Target, the flagellar basal body rod protein FlgB from Eubacteriales: MMNIFSDIDLMNTAISATMLRKSIISENISNVDTPGYKRKDVRFETILEKEIKKGGTAGLNLKDIEPEIYTDYANSSYRLDGNNVDIDVEMAEEAKVSARYNALVTRVNSQLGRFSTVLQNLK

Starting design, a 65-residue minibinder: SPEDLEELKSLVEAIFDNKEDDDKKMLIFVEISNQVPKIAEKGEYPIIVAAFEDNLKELQKEIFN

This is the structural model for those sequences.
């Protein structure tokens, strides 16, 4: 059985990373016309995949794996104004992260309903 | 402890007070999740720990699948 502390840390980190990435993609889209703007992204899921490959989740210390905002200079297509935002890519990523976020919200709402019932029965 | 239980109840009530703000609900949920280990370490209210643990498995599927 996984340590509940590790499971909770994983969940909290993933929720935070999803919320942060959603915000960062929105910022990229808002700056599609800002000269010199370099898109930002959040580095999290690649780090987590590497740790899972090493030994699964049983020995994973998620306190050392936090989402990192970084500026993405590695774009193969620079515009003449120096902006590297590709709006089609950003919109596709926004749709993907929004779908993940909505799924997390739905699951959280379901858990809160059950959790509230458990709390009401403790007297 | 009764204080821990009352804090959890207060956080759950705060979520229902903010039912149309998904971002705020998620942040309050993170705070609730930080309180569960405190209860687990004390060995109190194992039904709360069990209920939360069962739902973690489903949430992990949403995060990593």
């Amino acid at each position: 059985m996984m340590n509940i502390f590790s499971d909770i840390d994983l969940m909290n980190t993933a929720i935070s990373a999803t919320m942060l990435r959603k915000s960062i993609i929105s910022e990229n889209i808002s700056n599609v016309d800002t000269p010199g703007y370099k898109r930002k992204d959040v580095r999290f899921e690649t780090i987590l995949e590497k740790e899972i490959k090493k030994g699964g989740t049983a020995g994973l210390n998620l306190k050392d794996i936090e989402p990192e905002i970084y500026t993405d200079y590695a774009n193969s297509s620079y515009r003449l104004d120096g902006n590297n935002v590709d709006i089609d890519v950003e919109m596709a990523e926004e749709a993907k992260v929004s779908a993940r976020y909505n799924a997390l919200v739905t699951r959280v709402n379901s858990q809160l309903g059950r959790f509230s019932t458990v709390l009401q029965n403790l007297k | 402890s009764p204080e821990d239980l009352e804090e959890l109840k207060s956080l759950v009530e705060a979520i229902f007070d903010n039912k149309e703000d998904d971002d705020k609900k998620m942040l309050i949920f993170v705070e609730i999740s930080n309180q569960v280990p405190k209860i687990a370490e004390k060995g109190e209210y194992p039904i709360i720990v069990a209920a939360f643990e069962d739902n973690l498995k489903e949430l992990q599927k949403e995060i990593f699948n």

The site was largely helical and drew on both ends of FlgB. Target residues Ile8, Met11, Ile15 and Met19 formed a hydrophobic surface with Val108, Leu112, Phe115 and Leu119, while Asp7, Asn12, Tyr101, Arg107 and Asn109 offered polar partners. All three binder helices made contact.

All structures and changes in binding were predicted by computation, and none was checked experimentally. Each candidate was compared with its template, the best design up to that point.

## Candidate 1: I15F

Binder Ile15, in helix 1, rested against target Leu112. Swapping it for phenylalanine was predicted to improve binding, and the candidate became the template. The ring kept Leu112 and reached target Val108 and Asn109, while binder Phe16 gained target Leu112 and Gly113. The larger side chain probably covered this surface more fully.

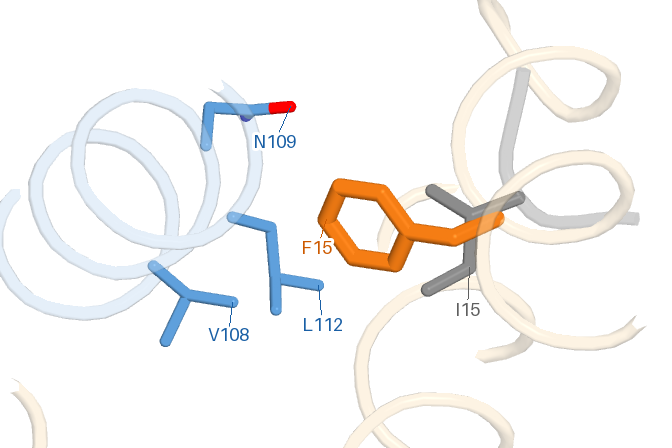
I15F, with the old side chain in gray, the new one in orange, and target Val108, Asn109 and Leu112 in blue. Only one of the repeated predictions is pictured each time, with dashes for its possible hydrogen bonds; the text follows the consensus of the predictions, so the two can differ.

## Candidate 2: L27F

In helix 2, binder Leu27 touched target Met19. Computed binding held about level with phenylalanine, and the template stood. The ring met only the same methionine, so its extra bulk apparently added little.

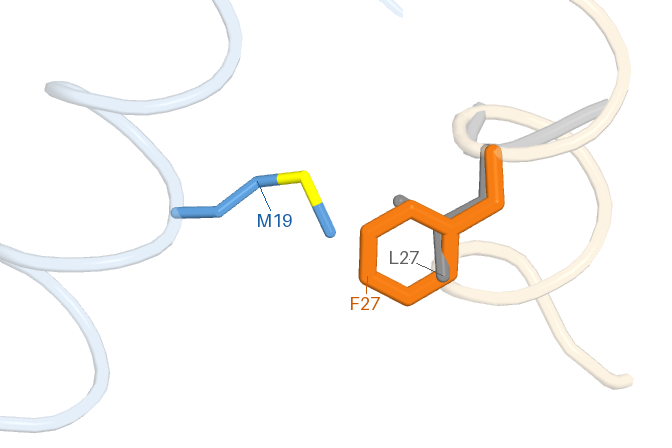
L27F beside target Met19.

## Candidate 3: I48V

Binder Ile48, in helix 3, lay against target Phe115, Leu119 and Leu122. Valine was predicted to be harmless but was not adopted. It retained all three partners, suggesting that the missing methyl group was dispensable.

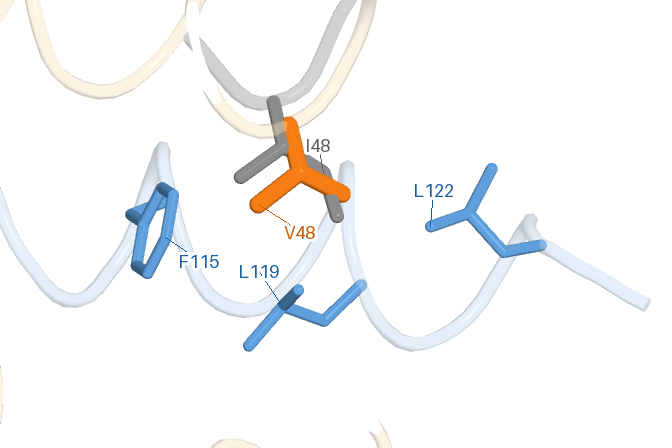
I48V with target Phe115, Leu119 and Leu122.

## Candidate 4: V36F/E53D

Binder Val36, in helix 2, grazed target Ile4 and Phe115, and binder Glu53, in helix 3, contacted Ile4. The modelled interface deteriorated, and both swaps were dropped. Phe36 packed against target Ile4, Ile8 and Phe115, while Asp53 touched target Met1 and sat near target Asp7. Repulsion between the aspartates was a plausible cause, although crowding by the ring could not be excluded.

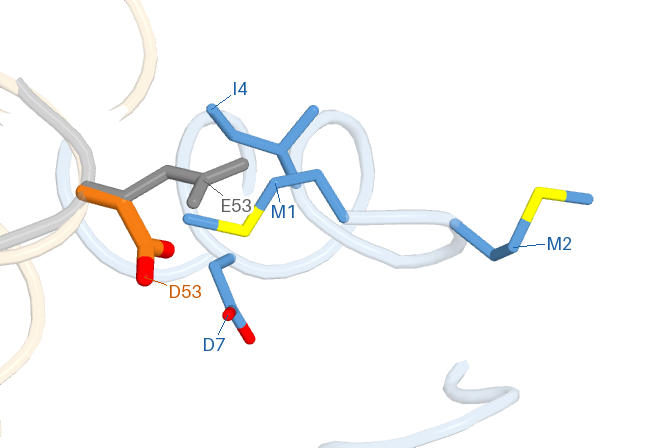
E53D with target Met1, Met2, Ile4 and Asp7.

## Candidate 5: E41K/L56M

Binder Glu41, in helix 2, leaned on target Phe5, and binder Leu56, in helix 3, on target Asp7, Ile8 and Met11. The pair was predicted to be neutral, leaving the template in place. Both replacements kept the same partners, perhaps because their long side chains offered comparable packing.

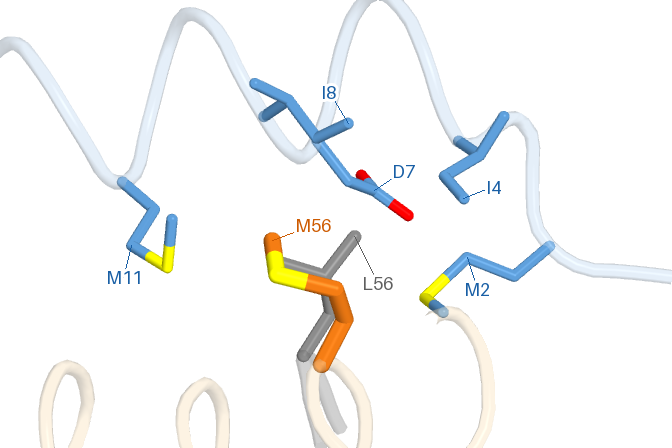
L56M with target Met2, Ile4, Asp7, Ile8 and Met11.

## Candidate 6: E53F

This swap replaced binder Glu53, next to target Ile4, on its own. Computed binding scarcely moved, so glutamate stayed. Phe53 still touched Ile4, while binder Phe52 lost target Ile8. The position seemed to need no negative charge and to gain little from a ring.

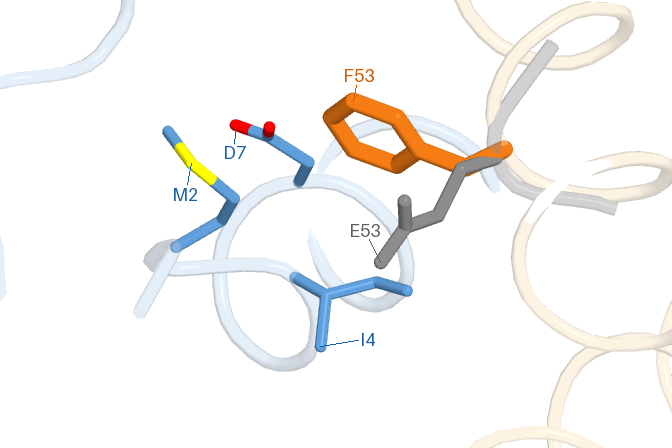
E53F near target Met2, Ile4 and Asp7.

## Candidate 7: D23M/K57V

Binder Asp23, in helix 2, touched target Met19 and hydrogen-bonded to target Tyr101; binder Lys57, in helix 3, had no consistent partner. The swaps were expected to hurt and were discarded. Met23 kept the Met19 contact but bonded to Tyr101 only through its backbone. Losing the carboxylate, a good acceptor for a tyrosine hydroxyl, may have been responsible, though neither swap was tested alone.

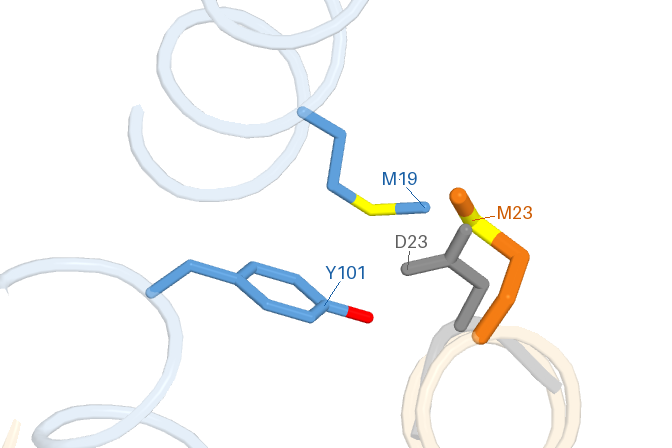
D23M with target Met19 and Tyr101.

## Candidate 8: L59V/Q60M

In helix 3, binder Leu59 contacted target Met11, Arg107 and Val108, and binder Gln60 hydrogen-bonded to target Asp7. Computed binding went up, and both swaps entered the template. Val59 retained Met11 and Val108, and Met60 packed against target Leu10 and Met11. Target Arg107 gained a salt bridge with binder Glu58 and a contact with binder Glu62. Methionine may have added hydrophobic burial while the smaller valine freed the arginine, but their contributions were not separated.

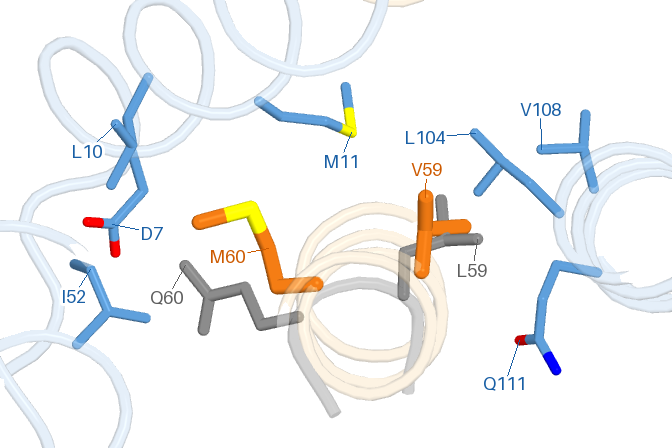
L59V/Q60M among target residues including Asp7, Leu10, Met11 and Val108.

## Candidate 9: E53I/V59S

Binder Glu53 now lay against target Met2 and Ile4, and binder Val59 against target Met11 and Val108. The combination was predicted to impair binding and was set aside. Ile53 contacted target Ile4 and Ile8, whereas Ser59 only brushed target Arg107, Gln111 and Arg114. Since position 53 had tolerated phenylalanine, lost hydrophobic packing at 59 was the likelier cause.

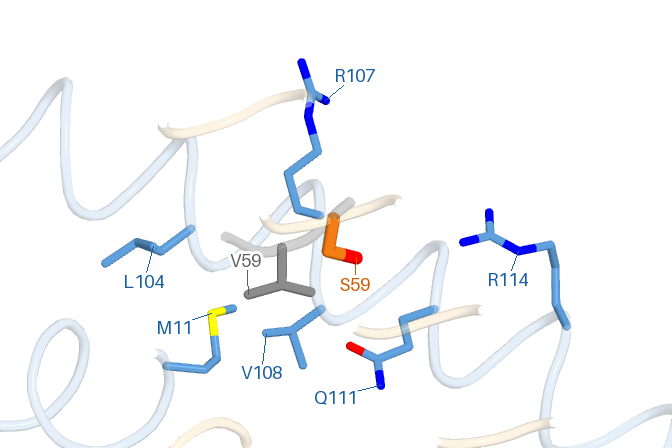
V59S with target Met11, Leu104, Arg107, Val108, Gln111 and Arg114.

## Candidate 10: L5D/D23V

Binder Leu5, in helix 1, touched target Leu122, while binder Asp23 engaged target Met19 and Tyr101. Computed binding went down sharply, and neither swap was kept. Asp5 had no lasting contact, and Val23 kept Met19 without the bond to Tyr101. Binder Val30 and Ile47 also lost hydrophobic contacts. Weakening both polar and nonpolar interactions at once could explain the size of the drop.

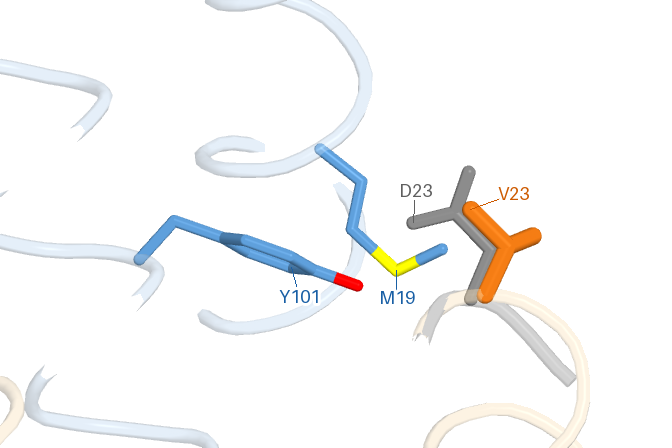
D23V beside target Met19 and Tyr101.

## Candidate 11: P37K/N55A

Binder Pro37, in helix 2, sat against target Phe5 and Ile8, and binder Asn55, in helix 3, hydrogen-bonded to the backbone of target Gln111. The modelled interface improved, making this the template. Lys37 preserved the packing and added a salt bridge to target Asp9, while Ala55 hardly reached Gln111. The charge pair may have helped, as may the greater helix preference of both new residues.

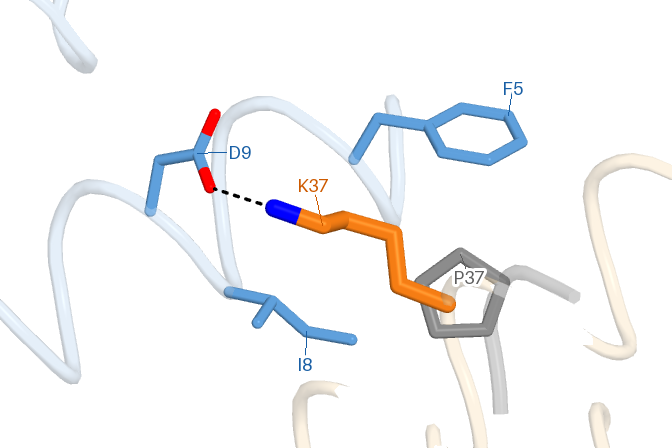
P37K with target Phe5, Ile8 and Asp9.

## Candidate 12: E41D/F52V

Binder Glu41 touched target Phe5, and binder Phe52, in helix 3, spanned target Ile8 and Phe115. These swaps were predicted to be harmful and were rejected. Asp41 kept Phe5, and Val52 kept Phe115 but exchanged Ile8 for target Ile4. Valine probably filled the space between the target helices less well, though the shorter acid may also have contributed.

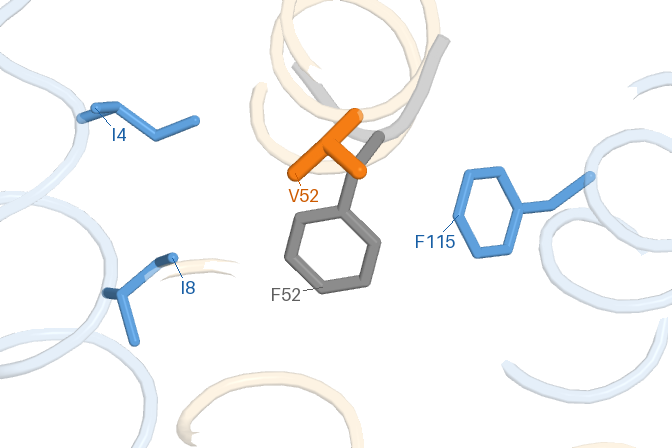
F52V with target Ile4, Ile8 and Phe115.

## Candidate 13: E13Q/N34L

Binder Glu13, in helix 1, made no regular target contact, and binder Asn34, in helix 2, hydrogen-bonded to target Asn12. The swaps were expected neither to help nor to hurt, and the template remained. Gln13 found no partner and Leu34 only skimmed Asn12, suggesting that this hydrogen bond mattered little.

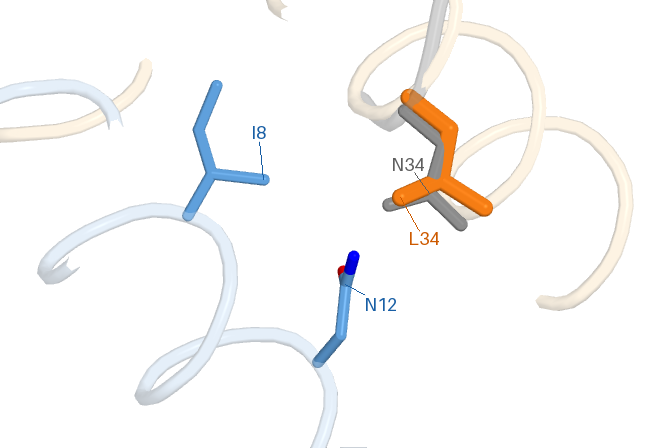
N34L near target Ile8 and Asn12.

## Candidate 14: V30I/K57R

Binder Val30, in helix 2, contacted target Asn12 and Ile15, and binder Lys57 now touched target Met2. With computed binding essentially unchanged, the pair was not retained. Both conservative replacements kept their partners, and added contacts elsewhere brought no evident benefit.

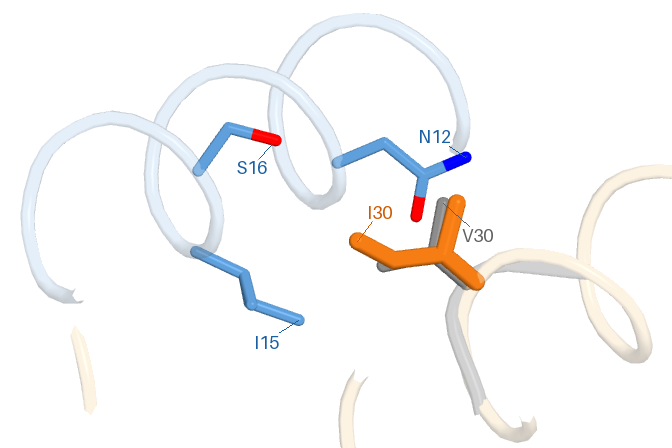
V30I with target Asn12, Ile15 and Ser16.

## Candidate 15: K25S/E62Y

Binder Lys25, in helix 2, hydrogen-bonded to target Asn109. Binder Glu62, in helix 3, touched target Ala103 and Leu104 and formed a salt bridge with target Arg107. The modelled interface deteriorated, so the template was kept. Ser25 no longer engaged the target, and Tyr62 lay against Ala103 and Arg107 without the charge pair. Either lost polar interaction could have accounted for the decline.

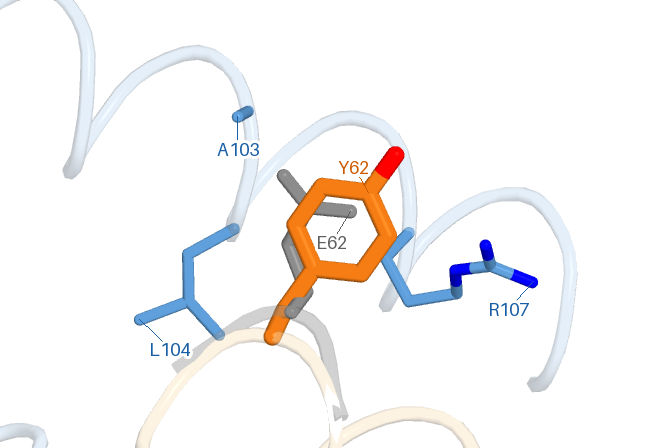
E62Y with target Ala103, Leu104 and Arg107.

## Candidate 16: N34R/A55S

Binder Asn34 hydrogen-bonded to target Asn12, and binder Ala55 lightly touched target Gln111. The swaps were predicted to make little difference and were not carried forward. Arg34 gave up the bond to Asn12, while Ser55 formed one with Gln111. The effects may have cancelled, but the earlier swaps at these positions suggested that neither bond was essential.

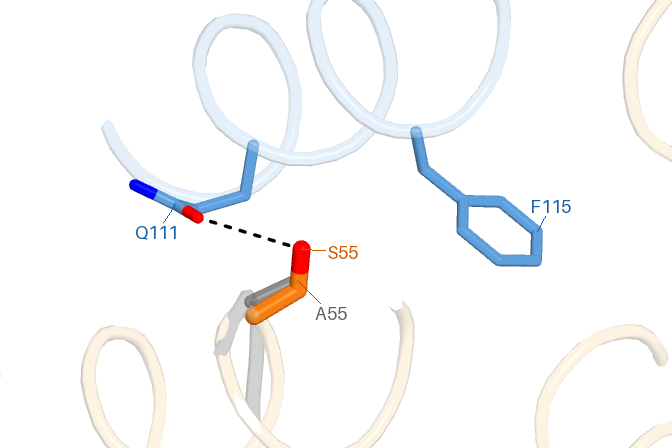
A55S with target Gln111 and Phe115.

## Final design

Candidate 11 was the best overall. It carried I15F/P37K/N55A/L59V/Q60M, and its predicted binding was far better than that of the start, with a confidently modelled interface.

Final sequence: SPEDLEELKSLVEAFFDNKEDDDKKMLIFVEISNQVKKIAEKGEYPIIVAAFEDALKEVMKEIFN

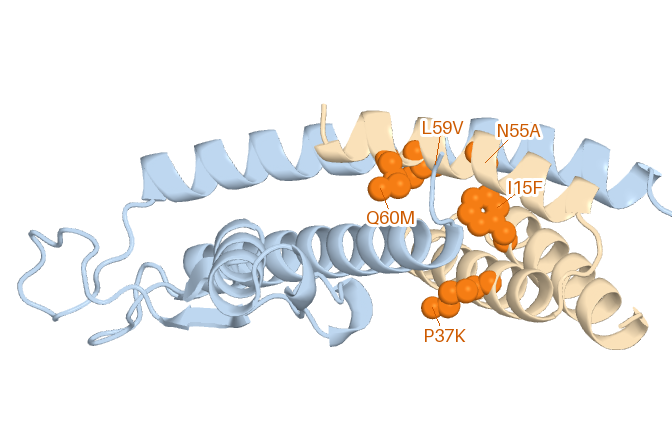
The final complex, with the target in pale blue, the binder in pale orange and the side chains that differ from the start as orange spheres.

## What the predictions favored

The predictions favored broad hydrophobic coverage of both FlgB segments. Binder Met26 and Phe29 bridged them, although neither was varied. Phenylalanine at binder position 15 was the only gain isolated by a single swap. Paired swaps supported an aromatic residue at 52, a compact hydrophobic one at 59 and methionine at 60, while 27 and 48 accepted another nonpolar side chain.

Around this core, the preferred binder had Lys37 facing target Asp9, Glu58 and Glu62 facing target Arg107, Asp23 bonded to target Tyr101, and Lys25 bonded to target Asn109. Hydrogen bonds from binder positions 34 and 55 appeared optional. Although the evidence came from paired swaps, the predictions argued against nonpolar residues at 23, aspartate at 5 or 53, a bulky ring at 36, a small side chain at 52, serine at 25 or 59, and removal of the negative charge at 62.